# Antibody Fv edits against a phosphopantetheine-binding protein

A phenylalanine stands out at the center of this site. It lies on a helix of the target, ringed by serines and aliphatic side chains, and both antibody chains reach it. Around it the surface is mixed: a greasy patch of valine, leucine and methionine, a run of small polar residues, and an acidic edge. The target is a phosphopantetheine-binding protein from Streptosporangiaceae, and proteins of this family typically carry their cofactor on a conserved serine.

Structures and outcomes alike are computed here; nothing was measured in an assay.

Target: MGDGVREGVIALLRESLQIEPGDDGSQDLSERGITSFQSVVLLMALEERFGITVPDDVLMLENFLTVDRIVTLVESLRDAPGLESPRAHG

Starting design, an antibody Fv: VH: EVKLEESGGGLVQPGGSMKLSCVASGIRLRRYPMSWVRQSPEKGLEWVAEIQPLLLGSATHYAASVKGRFTISRDDSKSSVYLQMNNLRPEDTGIYYCTTFIVYRGLKIYWGQGTSLTVSS VL: DIVLTQSPASLAVSLGQRATISCRASESLKDSYLSGINWFQQRPGQPPKLLIYATSKLASGVPARFSGSGSGTDFSLNIHPMEEDDTAMYFCQQINDVPITFGGGTKLEIK

Numbering runs sequentially along each chain shown. The phenylalanine is target Phe37. In the starting model, heavy-chain Phe101 and light-chain Leu34 and Ile95 pack against it. Heavy-chain Arg28, Arg30 and Arg31 face the acidic edge at target Asp56, and heavy-chain Glu50 hydrogen-bonds to target Ser36. Each candidate below changes the current lead, which at first is the starting design.

## 1. Heavy-chain Q52R and G57N with light-chain S32Y and S35L

Two edits fall in CDR-H2, where Gln52 only grazes target Ser36 and Gly57 has no lasting contact. The other two are in CDR-L1: Ser32 packs on target Gln18, and Ser35 just reaches Phe37. The calculation favors this candidate over the starting design, and all four edits carry forward. Light-chain Tyr32 now packs on target Ser16, Leu17 and Gln18 and hydrogen-bonds to Gln38 and the backbone of Leu17. Light-chain Leu35 packs on Phe37, and heavy-chain Asn57 on Leu61, while Arg52 makes only light contact. Larger light-chain side chains probably cover more of the target, but the four edits are not separated.

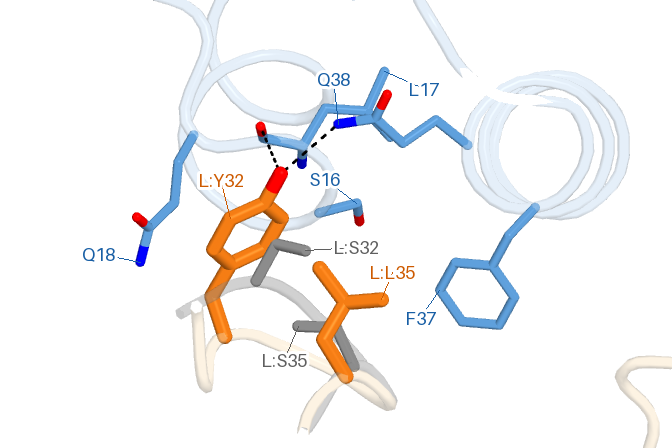
Close-up of light-chain S32Y and S35L, with old side chains gray, new ones orange, and target Ser16, Leu17, Gln18, Phe37 and Gln38 blue. These views use one predicted model apiece and draw its polar contacts as dashes; the description keeps to bonds found in a majority of the models.

## 2. Heavy-chain E50D

Glu50, in CDR-H2, hydrogen-bonds to target Ser36. The edit keeps the negative charge but shortens the side chain. This candidate is predicted to bind much more weakly, so Glu50 stays. Asp50 has only a marginal contact with Ser36. Heavy-chain Arg52 picks up a hydrogen bond to the same serine, which does not make up the difference. The likely reason is length: aspartate appears too short to keep the bond.

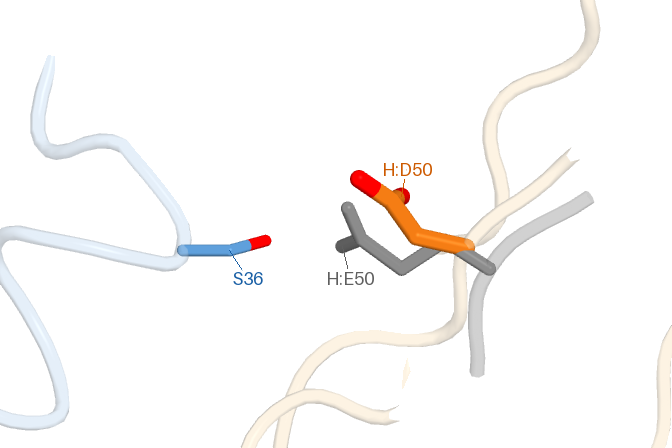
Close-up of heavy-chain E50D beside target Ser36.

## 3. Heavy-chain P53N

Pro53, also in CDR-H2, lies near target Ser36 and Ser39 with little real contact. With asparagine there, the design is predicted to bind more tightly, and P53N joins the current lead. Asn53 hydrogen-bonds to Ser39, and neighboring Leu55 now packs on target Leu43, although heavy-chain Arg31 loses its salt bridge with Asp56. A polar side chain plausibly suits this serine-rich stretch better than proline, whose side chain cannot hydrogen-bond.

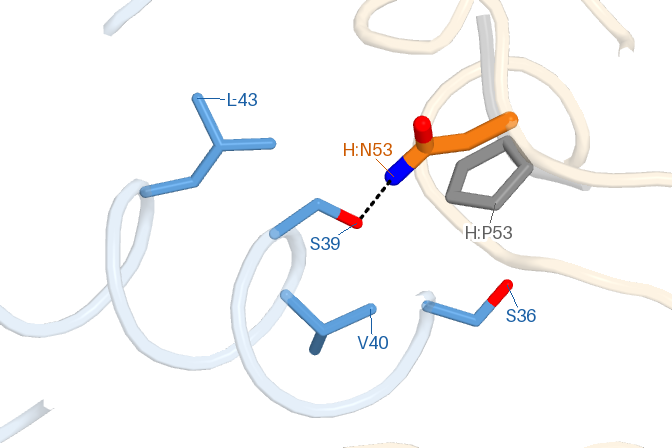
Close-up of heavy-chain P53N with target Ser36, Ser39, Val40 and Leu43.

## 4. Heavy-chain Y32S and Y104W with light-chain L34A and I95V

In the current lead, heavy-chain Tyr32 (CDR-H1) packs on target Val40 and Tyr104 (CDR-H3) on Met44. Light-chain Leu34 (CDR-L1) and Ile95 (CDR-L3) both pack on Phe37. The calculation disfavors the combination, and none of it is kept. Ser32, Ala34 and Val95 hold no steady contact with the target, and Trp104 packs on His89 instead. Light-chain Leu35 also leaves Phe37, though heavy-chain Val103 and Leu107 move onto it. Three of the edits trim side chains, so lost hydrophobic cover is a reasonable suspect, but no single edit can be blamed.

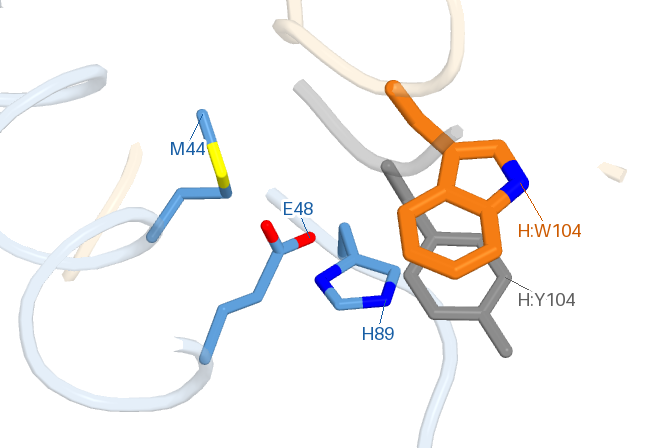
Close-up of heavy-chain Y104W with target Met44, Glu48 and His89.

## 5. Heavy-chain R30S

Arg30, in CDR-H1, packs on target Asp56. Replacing it with serine is predicted to leave binding about where it was, and the current lead is unchanged. Ser30 hydrogen-bonds to Asp56. Other contacts fade: Arg31 with Leu59, Val103 with Met44, and Arg52 with the backbone of Ile34. The new hydrogen bond may roughly offset what the arginine and its neighbors gave.

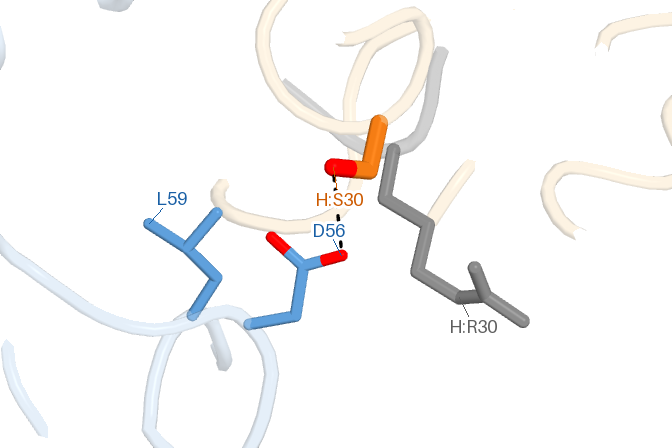
Close-up of heavy-chain R30S with target Asp56 and Leu59.

## 6. Heavy-chain R31Y and F101W with light-chain Y33F and L35W

Heavy-chain Arg31 (CDR-H1) forms a salt bridge with target Glu47, hydrogen-bonds to the backbone of Val54, and packs on Leu43 and Leu59. Heavy-chain Phe101 (CDR-H3) packs on Phe37 and Val40. In CDR-L1, light-chain Tyr33 packs on Val41 and Leu35 on Phe37. Predicted binding is much weaker with all four replaced, and the current lead stands. The model does not place this complex reliably, so its new contacts cannot be read. Tyrosine cannot replace arginine's positive charge opposite Glu47, which may contribute, but the edits are not separated.

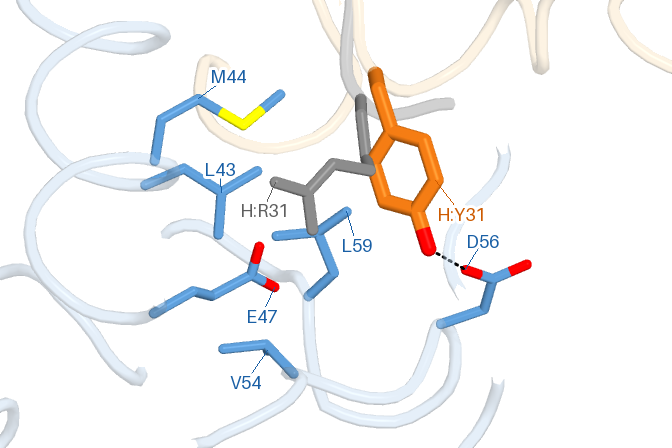
Close-up of heavy-chain R31Y with target Leu43, Met44, Glu47, Val54, Asp56 and Leu59.

## 7. Heavy-chain F101R with light-chain L35Y

Both positions pack on target Phe37, and heavy-chain Phe101 also covers Val40. The calculation strongly disfavors this pair, and neither edit is carried forward. Again the predicted placement is too uncertain to give usable contacts. Putting a charged arginine where a phenylalanine met hydrophobic residues is a likely problem, though L35Y could share the blame.

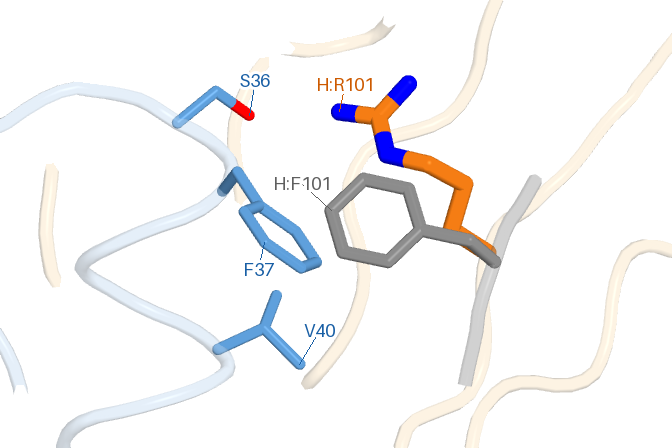
Close-up of heavy-chain F101R with target Ser36, Phe37 and Val40.

## 8. Heavy-chain R105D

Arg105 is in CDR-H3 but has no steady contact with the target. The edit reverses its charge. The candidate is predicted to bind about as well as the current lead, which stays as it is. Asp105 makes no lasting contact either, so the position is probably too remote for its charge to matter much.

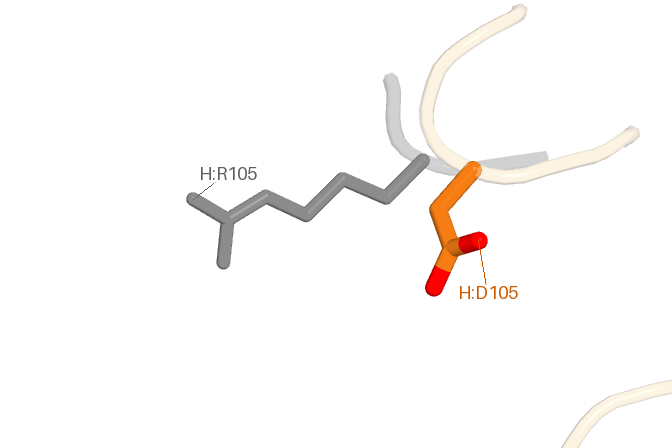
Close-up of heavy-chain R105D, where no target residue is close enough to be drawn.

## 9. Heavy-chain R30S and M34I

Both edits are in CDR-H1. Arg30 packs on target Asp56, while Met34 has no steady contact with the target. Together they are predicted to bind more tightly, and both enter the current lead. Ser30 hydrogen-bonds to Asp56, and Ile34 still does not touch the target. Elsewhere, Arg52 gains a hydrogen bond to Ser36 and Leu55 packs on Leu59, while Arg31 gives up Leu59. Since R30S alone was roughly neutral on the same background, M34I seems to make the difference. Any effect would have to be indirect, and the contacts do not show how it arises.

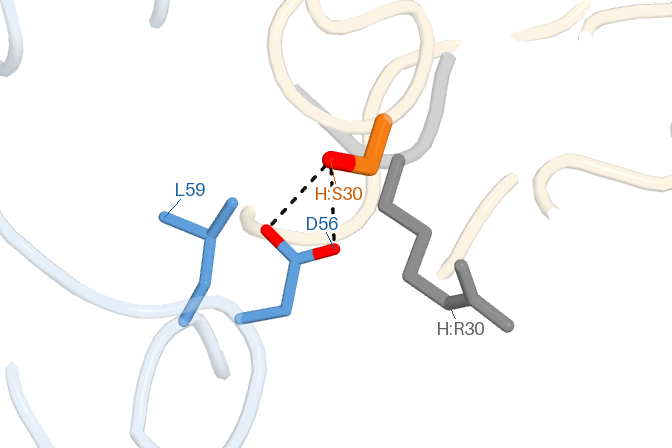
Close-up of heavy-chain R30S with target Asp56 and Leu59.

## 10. Heavy-chain L56W and N57L

Leu56, in CDR-H2, packs on target Ile34 and Ser39; its neighbor Asn57 now has no steady contact. The two larger hydrophobic side chains are predicted to weaken binding greatly, and the current lead is retained. Trp56 does touch more of the target, namely Ser30, Ile34, Ser39 and Leu61, and Leu57 packs on Leu61. But Asn53 loses its hydrogen bond to Ser39, Arg28 loses the one to the backbone of Val54, and Leu55 leaves Leu43. The added bulk may disturb these neighbors, with the two edits' shares unknown.

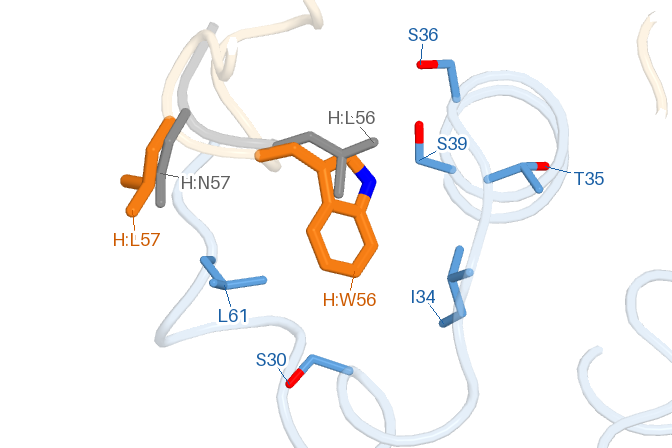
Close-up of heavy-chain L56W and N57L with target Ser30, Ile34, Thr35, Ser36, Ser39 and Leu61.

## 11. Heavy-chain L56G

Here Leu56, packed on target Ile34 and Ser39, is edited alone, to glycine. The calculation disfavors the change by a wide margin, so leucine remains. Gly56 only skims Ser39. Hydrogen bonds also disappear from Arg28 to the backbone of Val54, from Arg52 to Ser36, and between the backbones of Leu55 and target Leu61. New packing by Arg52 on Thr35 and Ser36, and by Leu55 on Ser39, does not compensate. Glycine has no side chain to fill the space, which probably explains much of the loss.

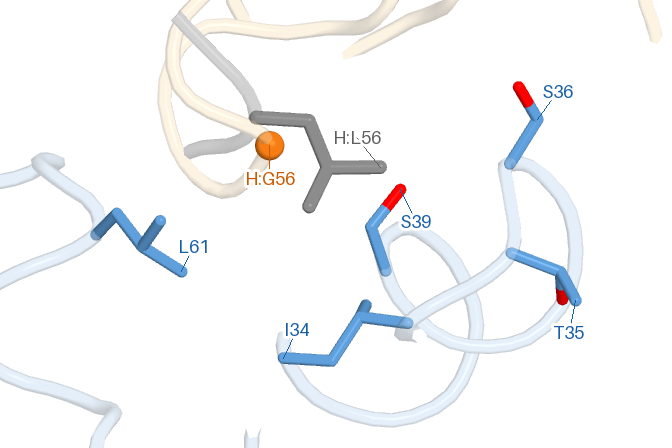
Close-up of heavy-chain L56G with target Ile34, Thr35, Ser36, Ser39 and Leu61.

## 12. Heavy-chain L56Y and F101W

Leu56 packs on target Ile34 and Ser39, and Phe101 on Phe37 and Val40. This candidate swaps in a larger aromatic side chain at each position. It is predicted to bind far more weakly, and both edits are dropped. Yet Tyr56 adds Leu61 to its contacts, Trp101 adds Ser36, and Arg31 regains a salt bridge with Asp56. Arg28 loses its hydrogen bond to the backbone of Val54, and Leu55 its packing on Leu43. Those losses look small beside the size of the drop, so the contacts explain it only in part.

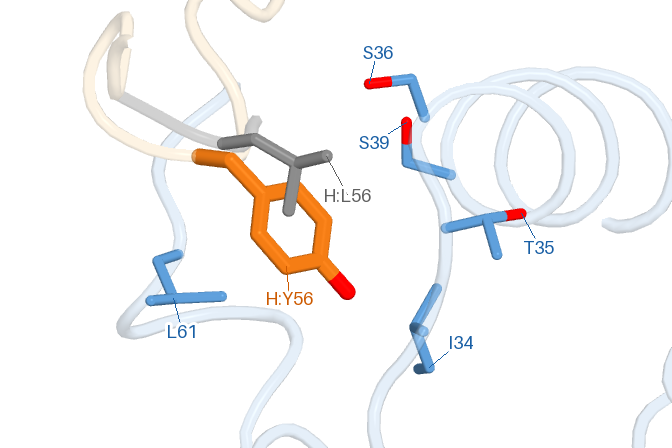
Close-up of heavy-chain L56Y with target Ile34, Thr35, Ser36, Ser39 and Leu61.

## 13. Heavy-chain S30I

In the current lead, heavy-chain Ser30 hydrogen-bonds to target Asp56. Isoleucine is disfavored by the calculation, and serine is kept. Ile30 packs on Asp56 and Leu59 but cannot hydrogen-bond through its side chain. Arg28 also loses the backbone of Val54, Arg31 loses Leu43, and Leu55 loses Leu59. A hydrophobic side chain is probably a poor partner for an acidic residue.

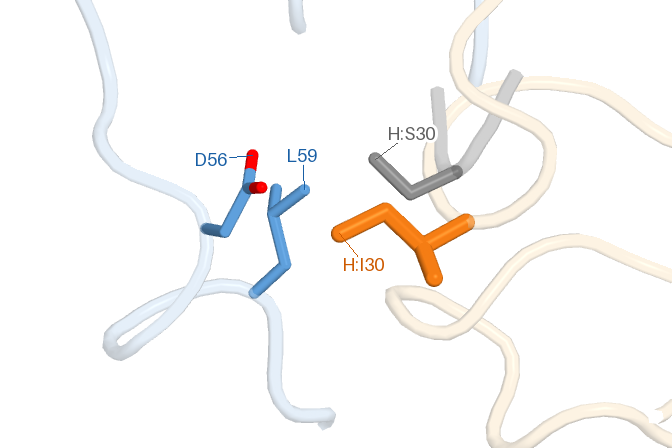
Close-up of heavy-chain S30I with target Asp56 and Leu59.

## 14. Heavy-chain I27F, N57Y and I102G with light-chain Y33W

Heavy-chain Ile27 (CDR-H1), Asn57 (CDR-H2) and Ile102 (CDR-H3) have no steady contact with the target. Light-chain Tyr33 (CDR-L1) packs on Val41. The set is predicted to bind more weakly, and the current lead does not change. Trp33 spreads over target Ser16, Leu17, Gln18, Phe37 and Gln38, and heavy-chain Tyr57 packs on Leu61. In exchange, Arg52 loses its hydrogen bonds to Ser36 and the backbone of Ile34, and light-chain Tyr32 the one to the backbone of Leu17. Lost polar contacts may outweigh the added packing, but four edits arrive together.

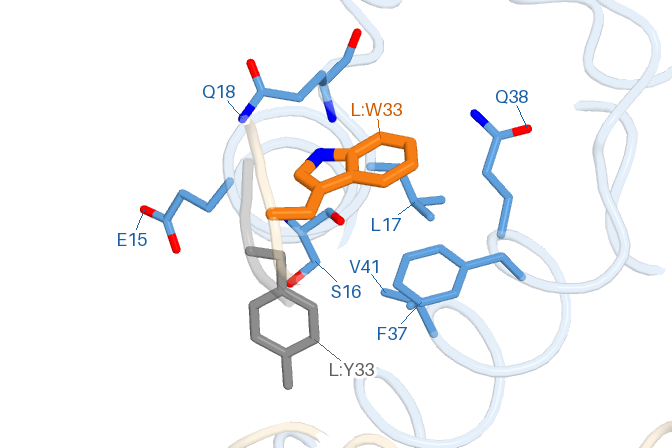
Close-up of light-chain Y33W with target Glu15, Ser16, Leu17, Gln18, Phe37, Gln38 and Val41.

## 15. Heavy-chain R105D on the newer lead

This edit was tried earlier on a lead without R30S and M34I. Arg105 still has no steady contact with the target. Once more the calculation neither favors nor disfavors the change, and Arg105 remains. Asp105 also stays clear of the target, and Val103 gains packing on Val41 with no clear benefit. Distance from the target again seems the simplest explanation.

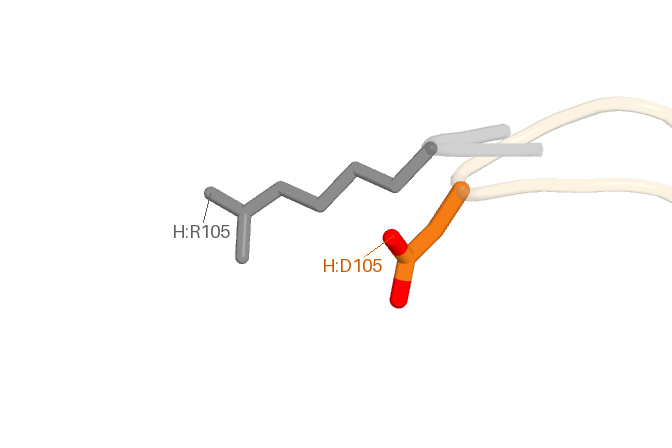
Close-up of heavy-chain R105D, where no target residue is close enough to be drawn.

## The overall best

The best design is candidate 9. It differs from the start by heavy-chain R30S, M34I, Q52R, P53N and G57N and light-chain S32Y and S35L, and it is predicted to bind much more tightly than the starting design.

Final design: VH: EVKLEESGGGLVQPGGSMKLSCVASGIRLSRYPISWVRQSPEKGLEWVAEIRNLLLNSATHYAASVKGRFTISRDDSKSSVYLQMNNLRPEDTGIYYCTTFIVYRGLKIYWGQGTSLTVSS VL: DIVLTQSPASLAVSLGQRATISCRASESLKDYYLLGINWFQQRPGQPPKLLIYATSKLASGVPARFSGSGSGTDFSLNIHPMEEDDTAMYFCQQINDVPITFGGGTKLEIK

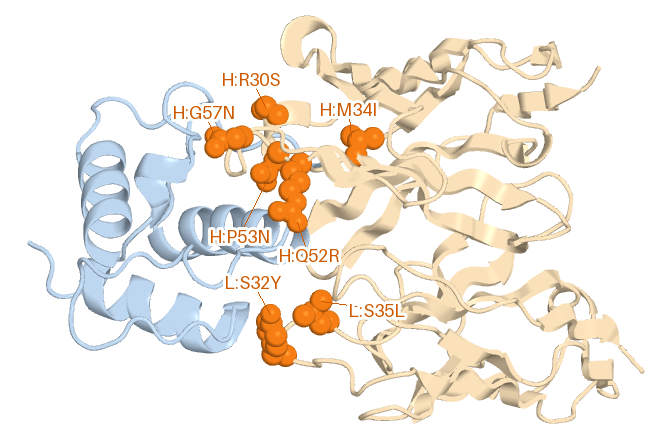
The whole final complex, with the target pale blue, the binder pale orange, and the side chains that differ from the start shown as orange spheres.

## What this target wants from a binder

The predictions favor hydrophobic cover over target Phe37 and Val40. Heavy-chain Phe101 and light-chain Leu34, Leu35 and Ile95 supply much of it. Every candidate that changes one of these in the lead is predicted to be weaker, though always alongside other edits.

The serines want polar partners of the right length. Glu50 is the clearest case, since shortening it alone is costly, and Asn53 is favored over proline near Ser39. Between them, Leu56 should stay a mid-sized hydrophobic residue: glycine alone is strongly disfavored, and tryptophan and tyrosine fare badly in combinations.

At the acidic edge, position 30 tolerates arginine or serine but not isoleucine. Arg31 looks valuable opposite Glu47, though it was never changed alone. On the light chain, Tyr32 combines packing with hydrogen bonds, a promising pattern that was not isolated either.

Avoid judging an edit by added contact alone, because several larger side chains touch more of the target and are still predicted to bind more weakly. Position 105 offers little leverage, while M34I suggests that a residue away from the interface can still matter.